The target was a cold shock domain-containing protein from Chloroflexota.

Target sequence: MSSRLRAVTCQRCGSGFVLTTNYLDLLARRGVKVVVPALCPTCFLATGPLRKERGKVKWFDSRKHYGFIITEEGREIFFHEKQILGDGLDGPKEGQVALFHVRYRVEGPEALNVELTRG

Starting nanobody, numbered sequentially along the chain: QVKLEESGGGLVQAGGSLRLSCAASGSISSINSFGWFRQAPGKEREFVADILLGLIKNYYADSVKGRFTIYRDNYKNTVYLQMNSLKPEDTAVYYCNAQYFRDRPDYWGQGTQVTVSS

The predicted pose of the binder on its target:
């Protein structure tokens, strides 16, 4: 009995959590459309869902494993490739639309749970 | 065209420290970043750390975060990598890298060997 559990970072508390079928079922029963939830179960039950922000990949370097997303307001938001959802065979491309959550840290904002759309 | 010269490699015991230097000369304008990659025998070259000059921000591979510090000389085009709490798995040839903005090839130094013994 093996499952490929996906680790996700909670946007509210910053803790890592694992997507389980029970949690996904809970979200579905609450009417939440999920690709990847923004909140761990504890934070979701306390506050409800969060909405993703939208931007475009400004650049990404596969050798460095990070890049930046630029929002429509012109803010540049760092993202690490480990935050990209899916297999990402081709990796992020400049100009590609990205949907993501933002965690604000002392070092600046970081994009979490990054979903890249088909260009 | 930029020229990169590394120095500071050597043999050190685990837990020790080394500082690598990369002196850049030639055409420096239009460089986006200076940084370090490393390559252990039989492995692919991997990213270690860099400085983005436009943002004046430093980024590190997870494997070296908290142990290595990259910084730049205020006077000139020299980039340093301070390596603390060295482990045998840090053993590699370390390459200085200068990356231009888009559509230009990277420039690389010749490499400097770092060997960490147990």
């Amino acid at each position: 009995m093996s499952s490929r559990l996906r680790a996700v970072t909670c946007q509210r508390c910053g803790s890592g959590f694992v997507l389980t079928t029970n949690y996904l079922d809970l979200l579905a029963r609450r009417g939440v459309k999920v690709v990847v939830p923004a909140l761990c179960p504890t934070c979701f039950l306390a506050t409800g869902p969060l909405r993703k922000e939208r931007g475009k990949v400004k650049w990404f370097d596969s050798r460095k494993h990070y890049g930046f997303i630029i929002t429509e307001e012109g803010r540049e938001i760092f993202f690490h490739e480990k935050q990209i959802l899916g297999d990402g065979l081709d990796g992020p491309k400049e100009g590609q639309v990205a949907l993501f959550h933002v965690r604000y840290r002392v070092e600046g904002p970081e994009a979490l749970n990054v979903e890249l759309t088909r260009g | 065209q930029v020229k990169l010269e590394e120095s500071g490699g050597g043999l050190v015991q685990a837990g020790g420290s080394l500082r690598l230097s990369c002196a850049a000369s030639g055409s420096i304008s239009s460089i986006n970043s200076f940084g370090w990659f490393r390559q252990a025998p039989g492995k692919e070259r991997e990213f270690v750390a860099d400085i983005l000059l436009g943002l004046i921000k430093n980024y590190y591979a997870d494997s070296v975060k908290g142990r290595f510090t990259i910084y730049r000389d205020n006077y000139k085009n020299t980039v340093y990598l301070q390596m603390n709490s060295l482990k045998p798995e840090d053993t590699a040839v370390y390459y200085c890298n200068a990356q231009y903005f888009r559509d230009r090839p990277d420039y690389w130094g010749q490499g400097t060997q770092v060997t960490v013994s147990s």

All structures and binding outcomes here were computed, with each outcome judged from a predicted interface rather than measured.

Binding after the nanobody mutations Phe34 to Met, Leu55 to Gly, Lys57 to Arg and Tyr59 to Met was predicted to be better than that of the starting design, making this mutant the incumbent. In CDR2, Lys57 had only grazed the target's Glu107. Arg57 lay against the target's Phe78 and Glu107 and hydrogen-bonded to the backbone of Gly108 and Pro109. This may have outweighed the loss of contact with the target's Phe68 at binder positions 55 and 59. Position 34 made no lasting contact.

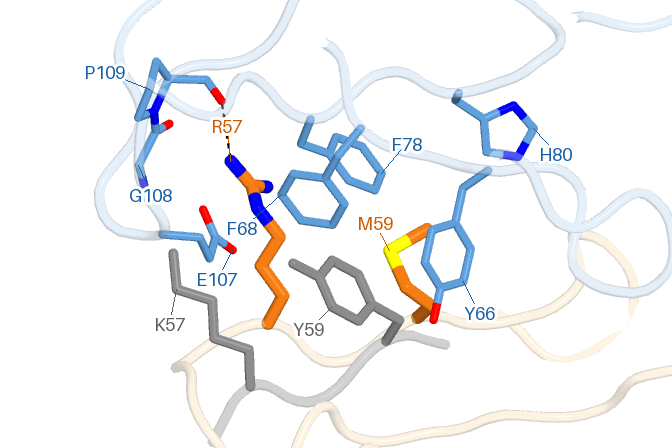
Lys57 to Arg and Tyr59 to Met near the target's Tyr66, Phe78 and Glu107 to Pro109, with old side chains gray, new ones orange and target residues blue. Each close-up shows one of several predicted models, with close polar atoms joined by dashes; the discussion ignores those that don't recur across predictions.

With Asp50 to Tyr, Leu52 to Arg, Gln99 to Leu and Asp106 to Leu included, the binder was expected to fall far short of the incumbent. It could not be placed reliably on the target. The mutations removed the acids that had paired with the target's Lys64 and Arg63, along with Gln99's hydrogen bonds, and put a charge where Leu52 had met the target's Phe68. Any of these could have contributed.

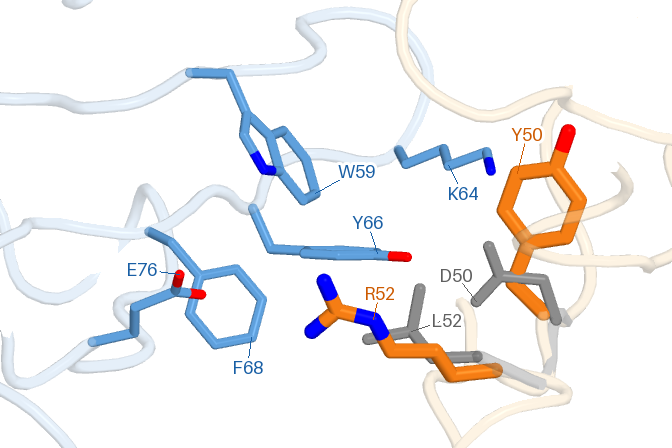
Leu52 to Arg and Asp50 to Tyr, laid onto the earlier pose near the target's Lys64, Tyr66 and Phe68.

For Asp106 to Glu, in CDR3, the computed verdict was improved binding, and the mutation was kept. Both acids formed a salt bridge with the target's Arg63. The extra methylene of glutamate may have allowed a more comfortable geometry, though the contacts showed no difference.

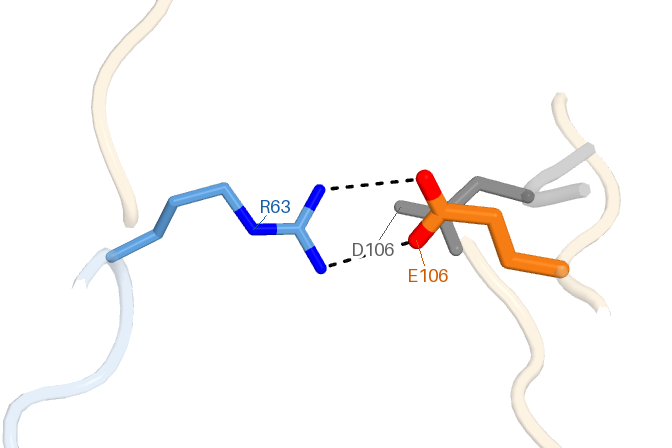
Asp106 to Glu beside the target's Arg63.

Per the model, Leu52 to Phe moved binding downward, and the incumbent stayed. Either side chain rested against the target's Tyr66 and Phe68. The larger ring found no new partner, but the contacts did not explain why it fared worse.

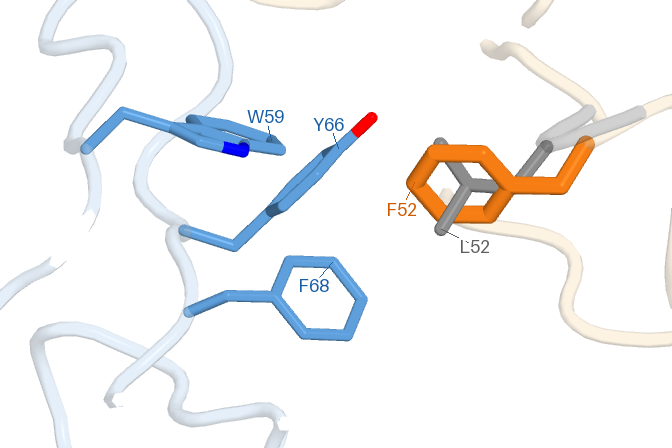
Leu52 to Phe near the target's Trp59, Tyr66 and Phe68.

Binding after Arg57 to Leu was predicted to be worse than that of the incumbent. Leucine still touched the target's Phe78 but lost Glu107 and the hydrogen bond to the Pro109 backbone. A salt bridge gained between the binder's Arg102 and the target's Glu94 did not compensate. The site apparently rewarded arginine's reach and polar tip as well as its hydrocarbon stem.

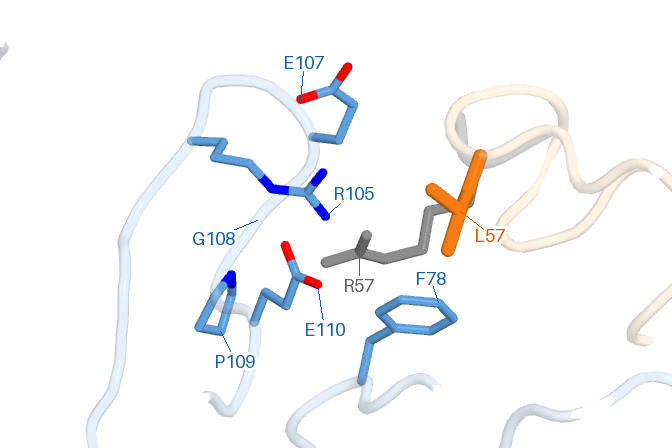
Arg57 to Leu near the target's Phe78 and Glu107 to Glu110.

Carrying Arg57 to Asp, Met59 to Leu, Gln99 to Glu and Phe101 to Leu, the next mutant was expected to underperform the incumbent badly. No dependable complex emerged. The new acids replaced residues that had contacted the target's Glu107 and Asp61, so repulsion was a plausible cause. Changes to the binder's Met59 and Phe101 may also have disturbed packing on the target's aromatic rings.

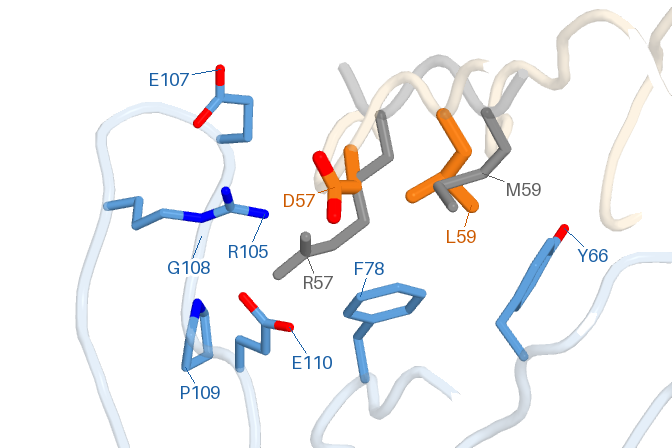
Arg57 to Asp and Met59 to Leu near the target's Tyr66, Phe78 and Glu107.

For Leu52 to Phe, Asn58 to Thr, Arg104 to Leu and Pro105 to Glu, the prediction was improved binding, and this mutant became the incumbent. Phe52 now reached the target's Phe78 as well as Tyr66 and Phe68. Leu104 settled against the target's Trp59, which Arg104 had only brushed, while binder positions 58 and 105 made no steady contact. Since Phe52 alone had been unfavorable, the gain presumably depended on one or more of its companions.

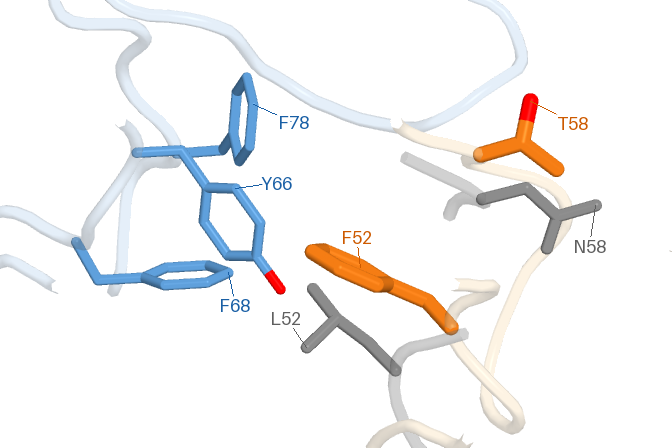
Leu52 to Phe and Asn58 to Thr, with the target's Tyr66, Phe68 and Phe78.

In the model, Gln99 to His sent binding sharply downward, and the mutant was set aside. Glutamine had hydrogen-bonded to the target's Lys64, whereas histidine scarcely reached it, and the binder's Phe52 lost the target's Phe78. In this background, the stiffer imidazole seemed unable to take up the amide's position.

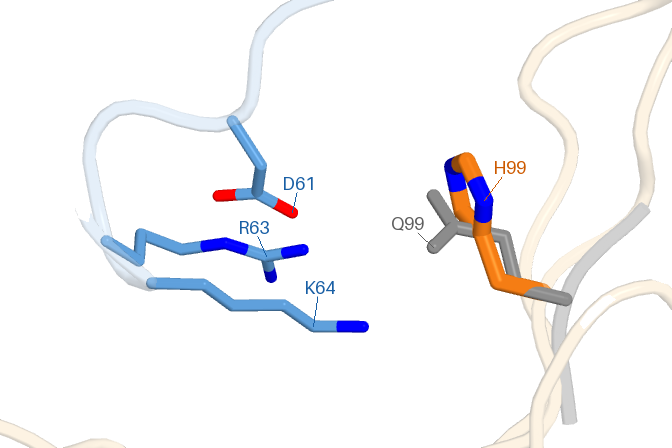
Gln99 to His near the target's Asp61, Arg63 and Lys64.

Binding after Ser33 to Ala, Ile56 to Gly, Gln99 to His and Tyr100 to Arg was predicted to be better than that of the incumbent, which this mutant replaced. Here His99 did hydrogen-bond to the target's Lys64. Ala33 in CDR1 made only glancing contact, Arg100 made nothing lasting, and Gly56 gave up isoleucine's packing on the target's Val106 and Glu107. The binder's Arg57 shifted a backbone hydrogen bond from the target's Glu107 to Gly108, and its Lys65 came near the target's like-charged Lys82. The accompanying mutations may have let the loops accommodate histidine, though none was tested alone.

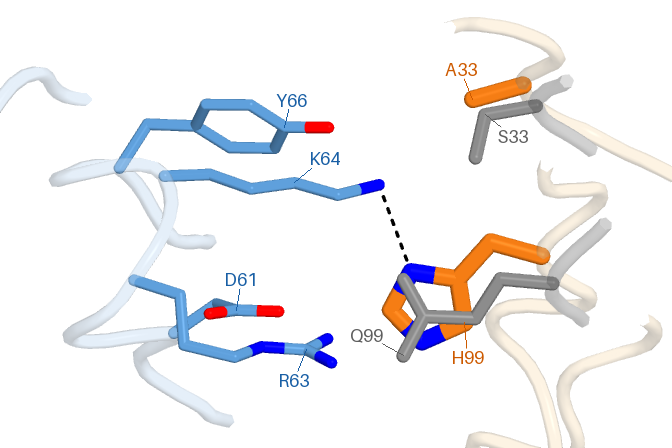
Gln99 to His and Ser33 to Ala near the target's Asp61, Lys64 and Tyr66.

With Asp50 to Val, Asn97 to Gly, His99 to Phe and Phe101 to Leu, the binder was expected to trail the incumbent by a wide margin. Its position on the target was uncertain. Valine and phenylalanine could not replace the salt bridge and hydrogen bond that Asp50 and His99 had offered the target's Lys64, probably leaving that charge poorly satisfied. Leu101 also offered less surface to the target's Trp59 and Phe68.

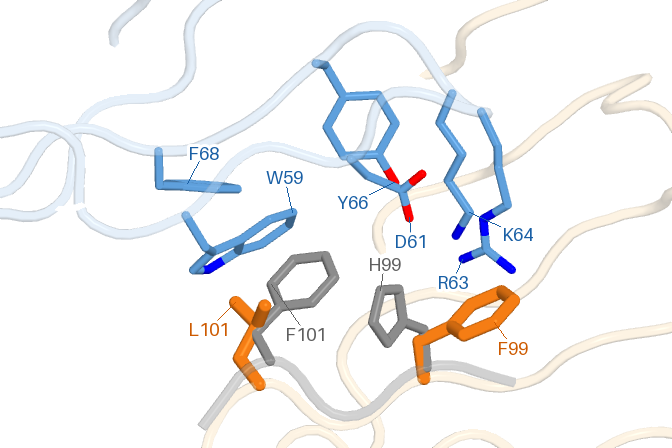
Phe101 to Leu and His99 to Phe, laid onto the earlier pose near the target's Trp59, Lys64 and Phe68.

For Glu106 to Tyr, the computed verdict was greatly weakened binding, so glutamate stayed. This single mutation removed the acid paired with the target's Arg63 and left no trustworthy pose. Since aspartate and glutamate had both supported a complex, the negative charge was probably important, although tyrosine's bulk may also have interfered.

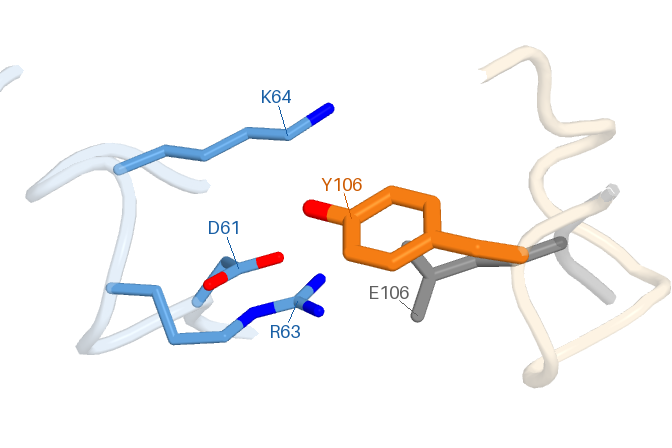
Glu106 to Tyr, laid onto the earlier pose near the target's Asp61, Arg63 and Lys64.

Per the model, Leu104 to Ile shifted binding downward, and leucine was retained. Both isomers lay against the target's Trp59, so the contacts gave no explanation. Isoleucine branches closer to the backbone, which may have suited the loop or the flat indole less well.

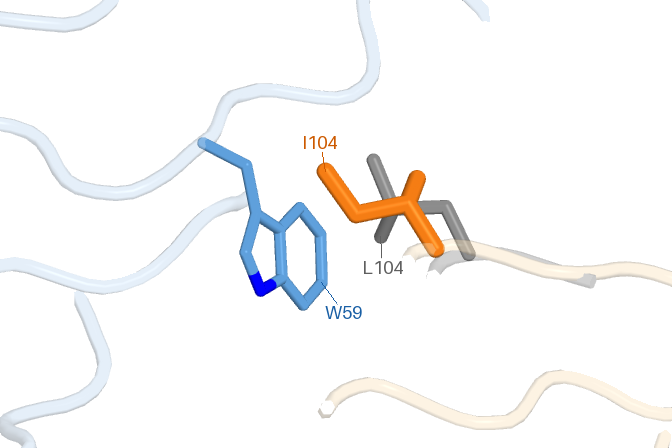
Leu104 to Ile beside the target's Trp59.

Binding after Asp50 to Leu, Phe52 to Leu, Phe101 to Ile and Glu106 to Met was predicted to be far worse than that of the incumbent. No convincing arrangement was found. The mutant lacked the acids that had held the target's Lys64 and Arg63, and the rings that had covered its aromatic patch. Hydrophobic side chains could not replace the salt bridges, a likely part of the decline.

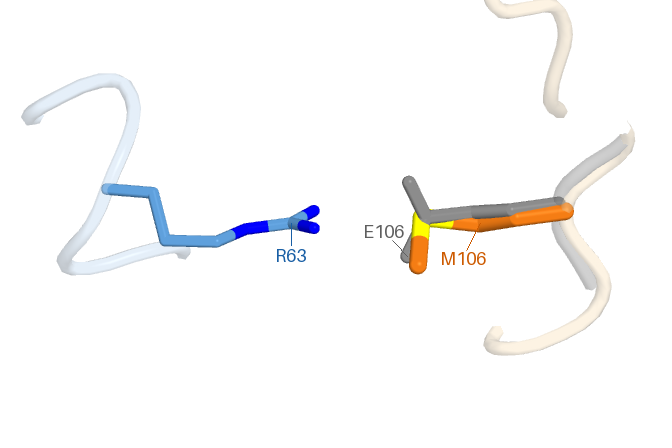
Glu106 to Met, laid onto the earlier pose beside the target's Arg63.

With Met59 to Tyr, His99 to Met, Leu104 to Arg and Glu105 to Arg, the binder was expected to underperform the incumbent. Tyr59 kept the target's Tyr66 and His80 but lost Phe78, and Met99 could not preserve the hydrogen bond to the target's Lys64. Arg104 still lay on the target's Trp59, and Arg105 found no steady partner. The binder's Phe101 gained a backbone hydrogen bond to that tryptophan, but its Glu106 drew near the target's like-charged Asp61. The losses apparently outweighed the gain.

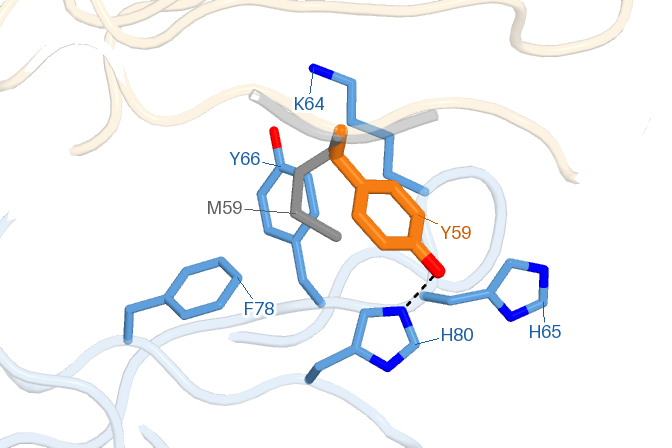
Met59 to Tyr near the target's Tyr66, Phe78 and His80.

For Phe52 to Leu, Arg57 to Trp, Phe101 to Ile and Glu106 to Met, the prediction was much weaker binding than the incumbent's. The model settled on no reliable complex. Arg57 had combined backbone hydrogen bonds with a salt bridge to the target's Glu110, a pattern tryptophan could not reproduce. The acid facing the target's Arg63 and both phenylalanines went too, so the cause could not be isolated.

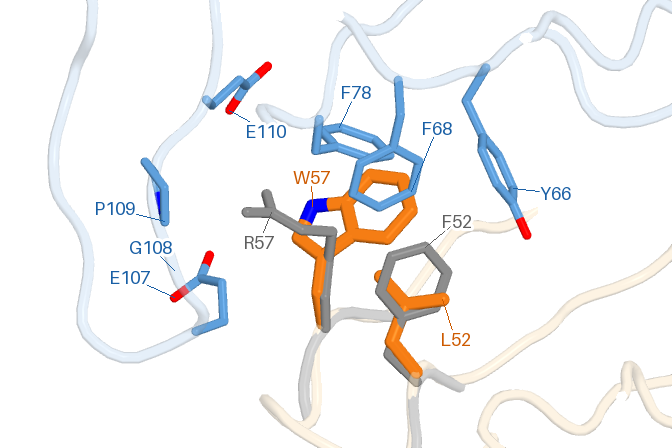
Arg57 to Trp and Phe52 to Leu, laid onto the earlier pose near the target's Phe68, Phe78 and Glu107 to Glu110.

In the model, Asp50 to Leu, Phe52 to Tyr, Phe101 to Trp and Leu104 to Thr moved binding steeply downward from the incumbent. The pose was again uncertain. Leu50 could neither pair with the target's Lys64 nor hydrogen-bond to Tyr66. The enlarged rings may have crowded the target's aromatic patch, while threonine offered Trp59 less nonpolar surface.

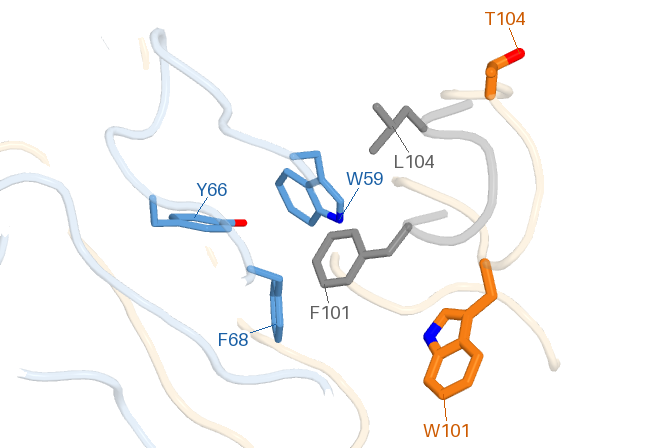
Phe101 to Trp and Leu104 to Thr, laid onto the earlier pose near the target's Trp59, Tyr66 and Phe68.

The best design overall was thus the mutant that introduced Ala33, Gly56, His99 and Arg100. It was predicted, with a confidently modelled interface, to bind far better than the starting nanobody.

Final sequence: QVKLEESGGGLVQAGGSLRLSCAASGSISSINAMGWFRQAPGKEREFVADIFLGGGRTMYADSVKGRFTIYRDNYKNTVYLQMNSLKPEDTAVYYCNAHRFRDLEEYWGQGTQVTVSS

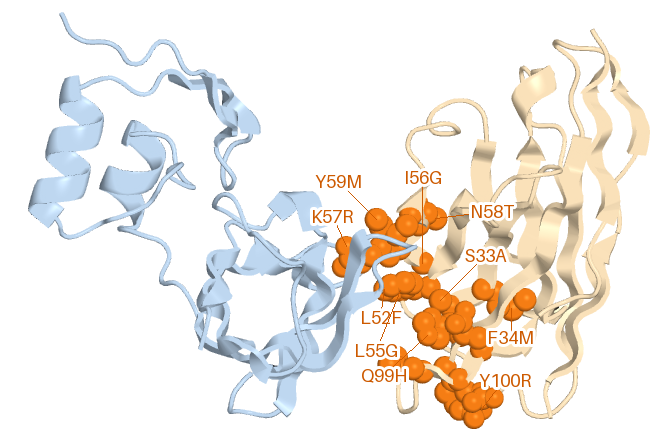
The whole final complex, with the target pale blue, the binder pale orange and side chains that differ from the start as orange spheres.

The predictions favored a binder that covered the target's aromatic strands with nonpolar side chains. Binder Phe52 and Met59 shared the target's Tyr66 and Phe78, Phe52 and Phe101 covered Phe68, and Phe101 and Leu104 met Trp59. Shape and context mattered, since leucine surpassed isoleucine at 104 and Phe52 was favored only alongside other mutations.

Around that patch, the predictions favored matched polar groups: an acid at binder position 106, preferably glutamate, for the target's Arg63; Asp50 and a well-placed hydrogen-bonding residue at 99 for its Lys64; and Arg57 for its Glu107 to Glu110 stretch. The binder's framework added Phe37 and Phe47 against the target's Lys64, and Asp62 opposite its Lys82. The predictions disfavored nonpolar or aromatic replacements at binder positions 50, 57 and 106, and mutations that cost the hydrogen bond at 99, although the evidence for Asp50 came only from combined mutations.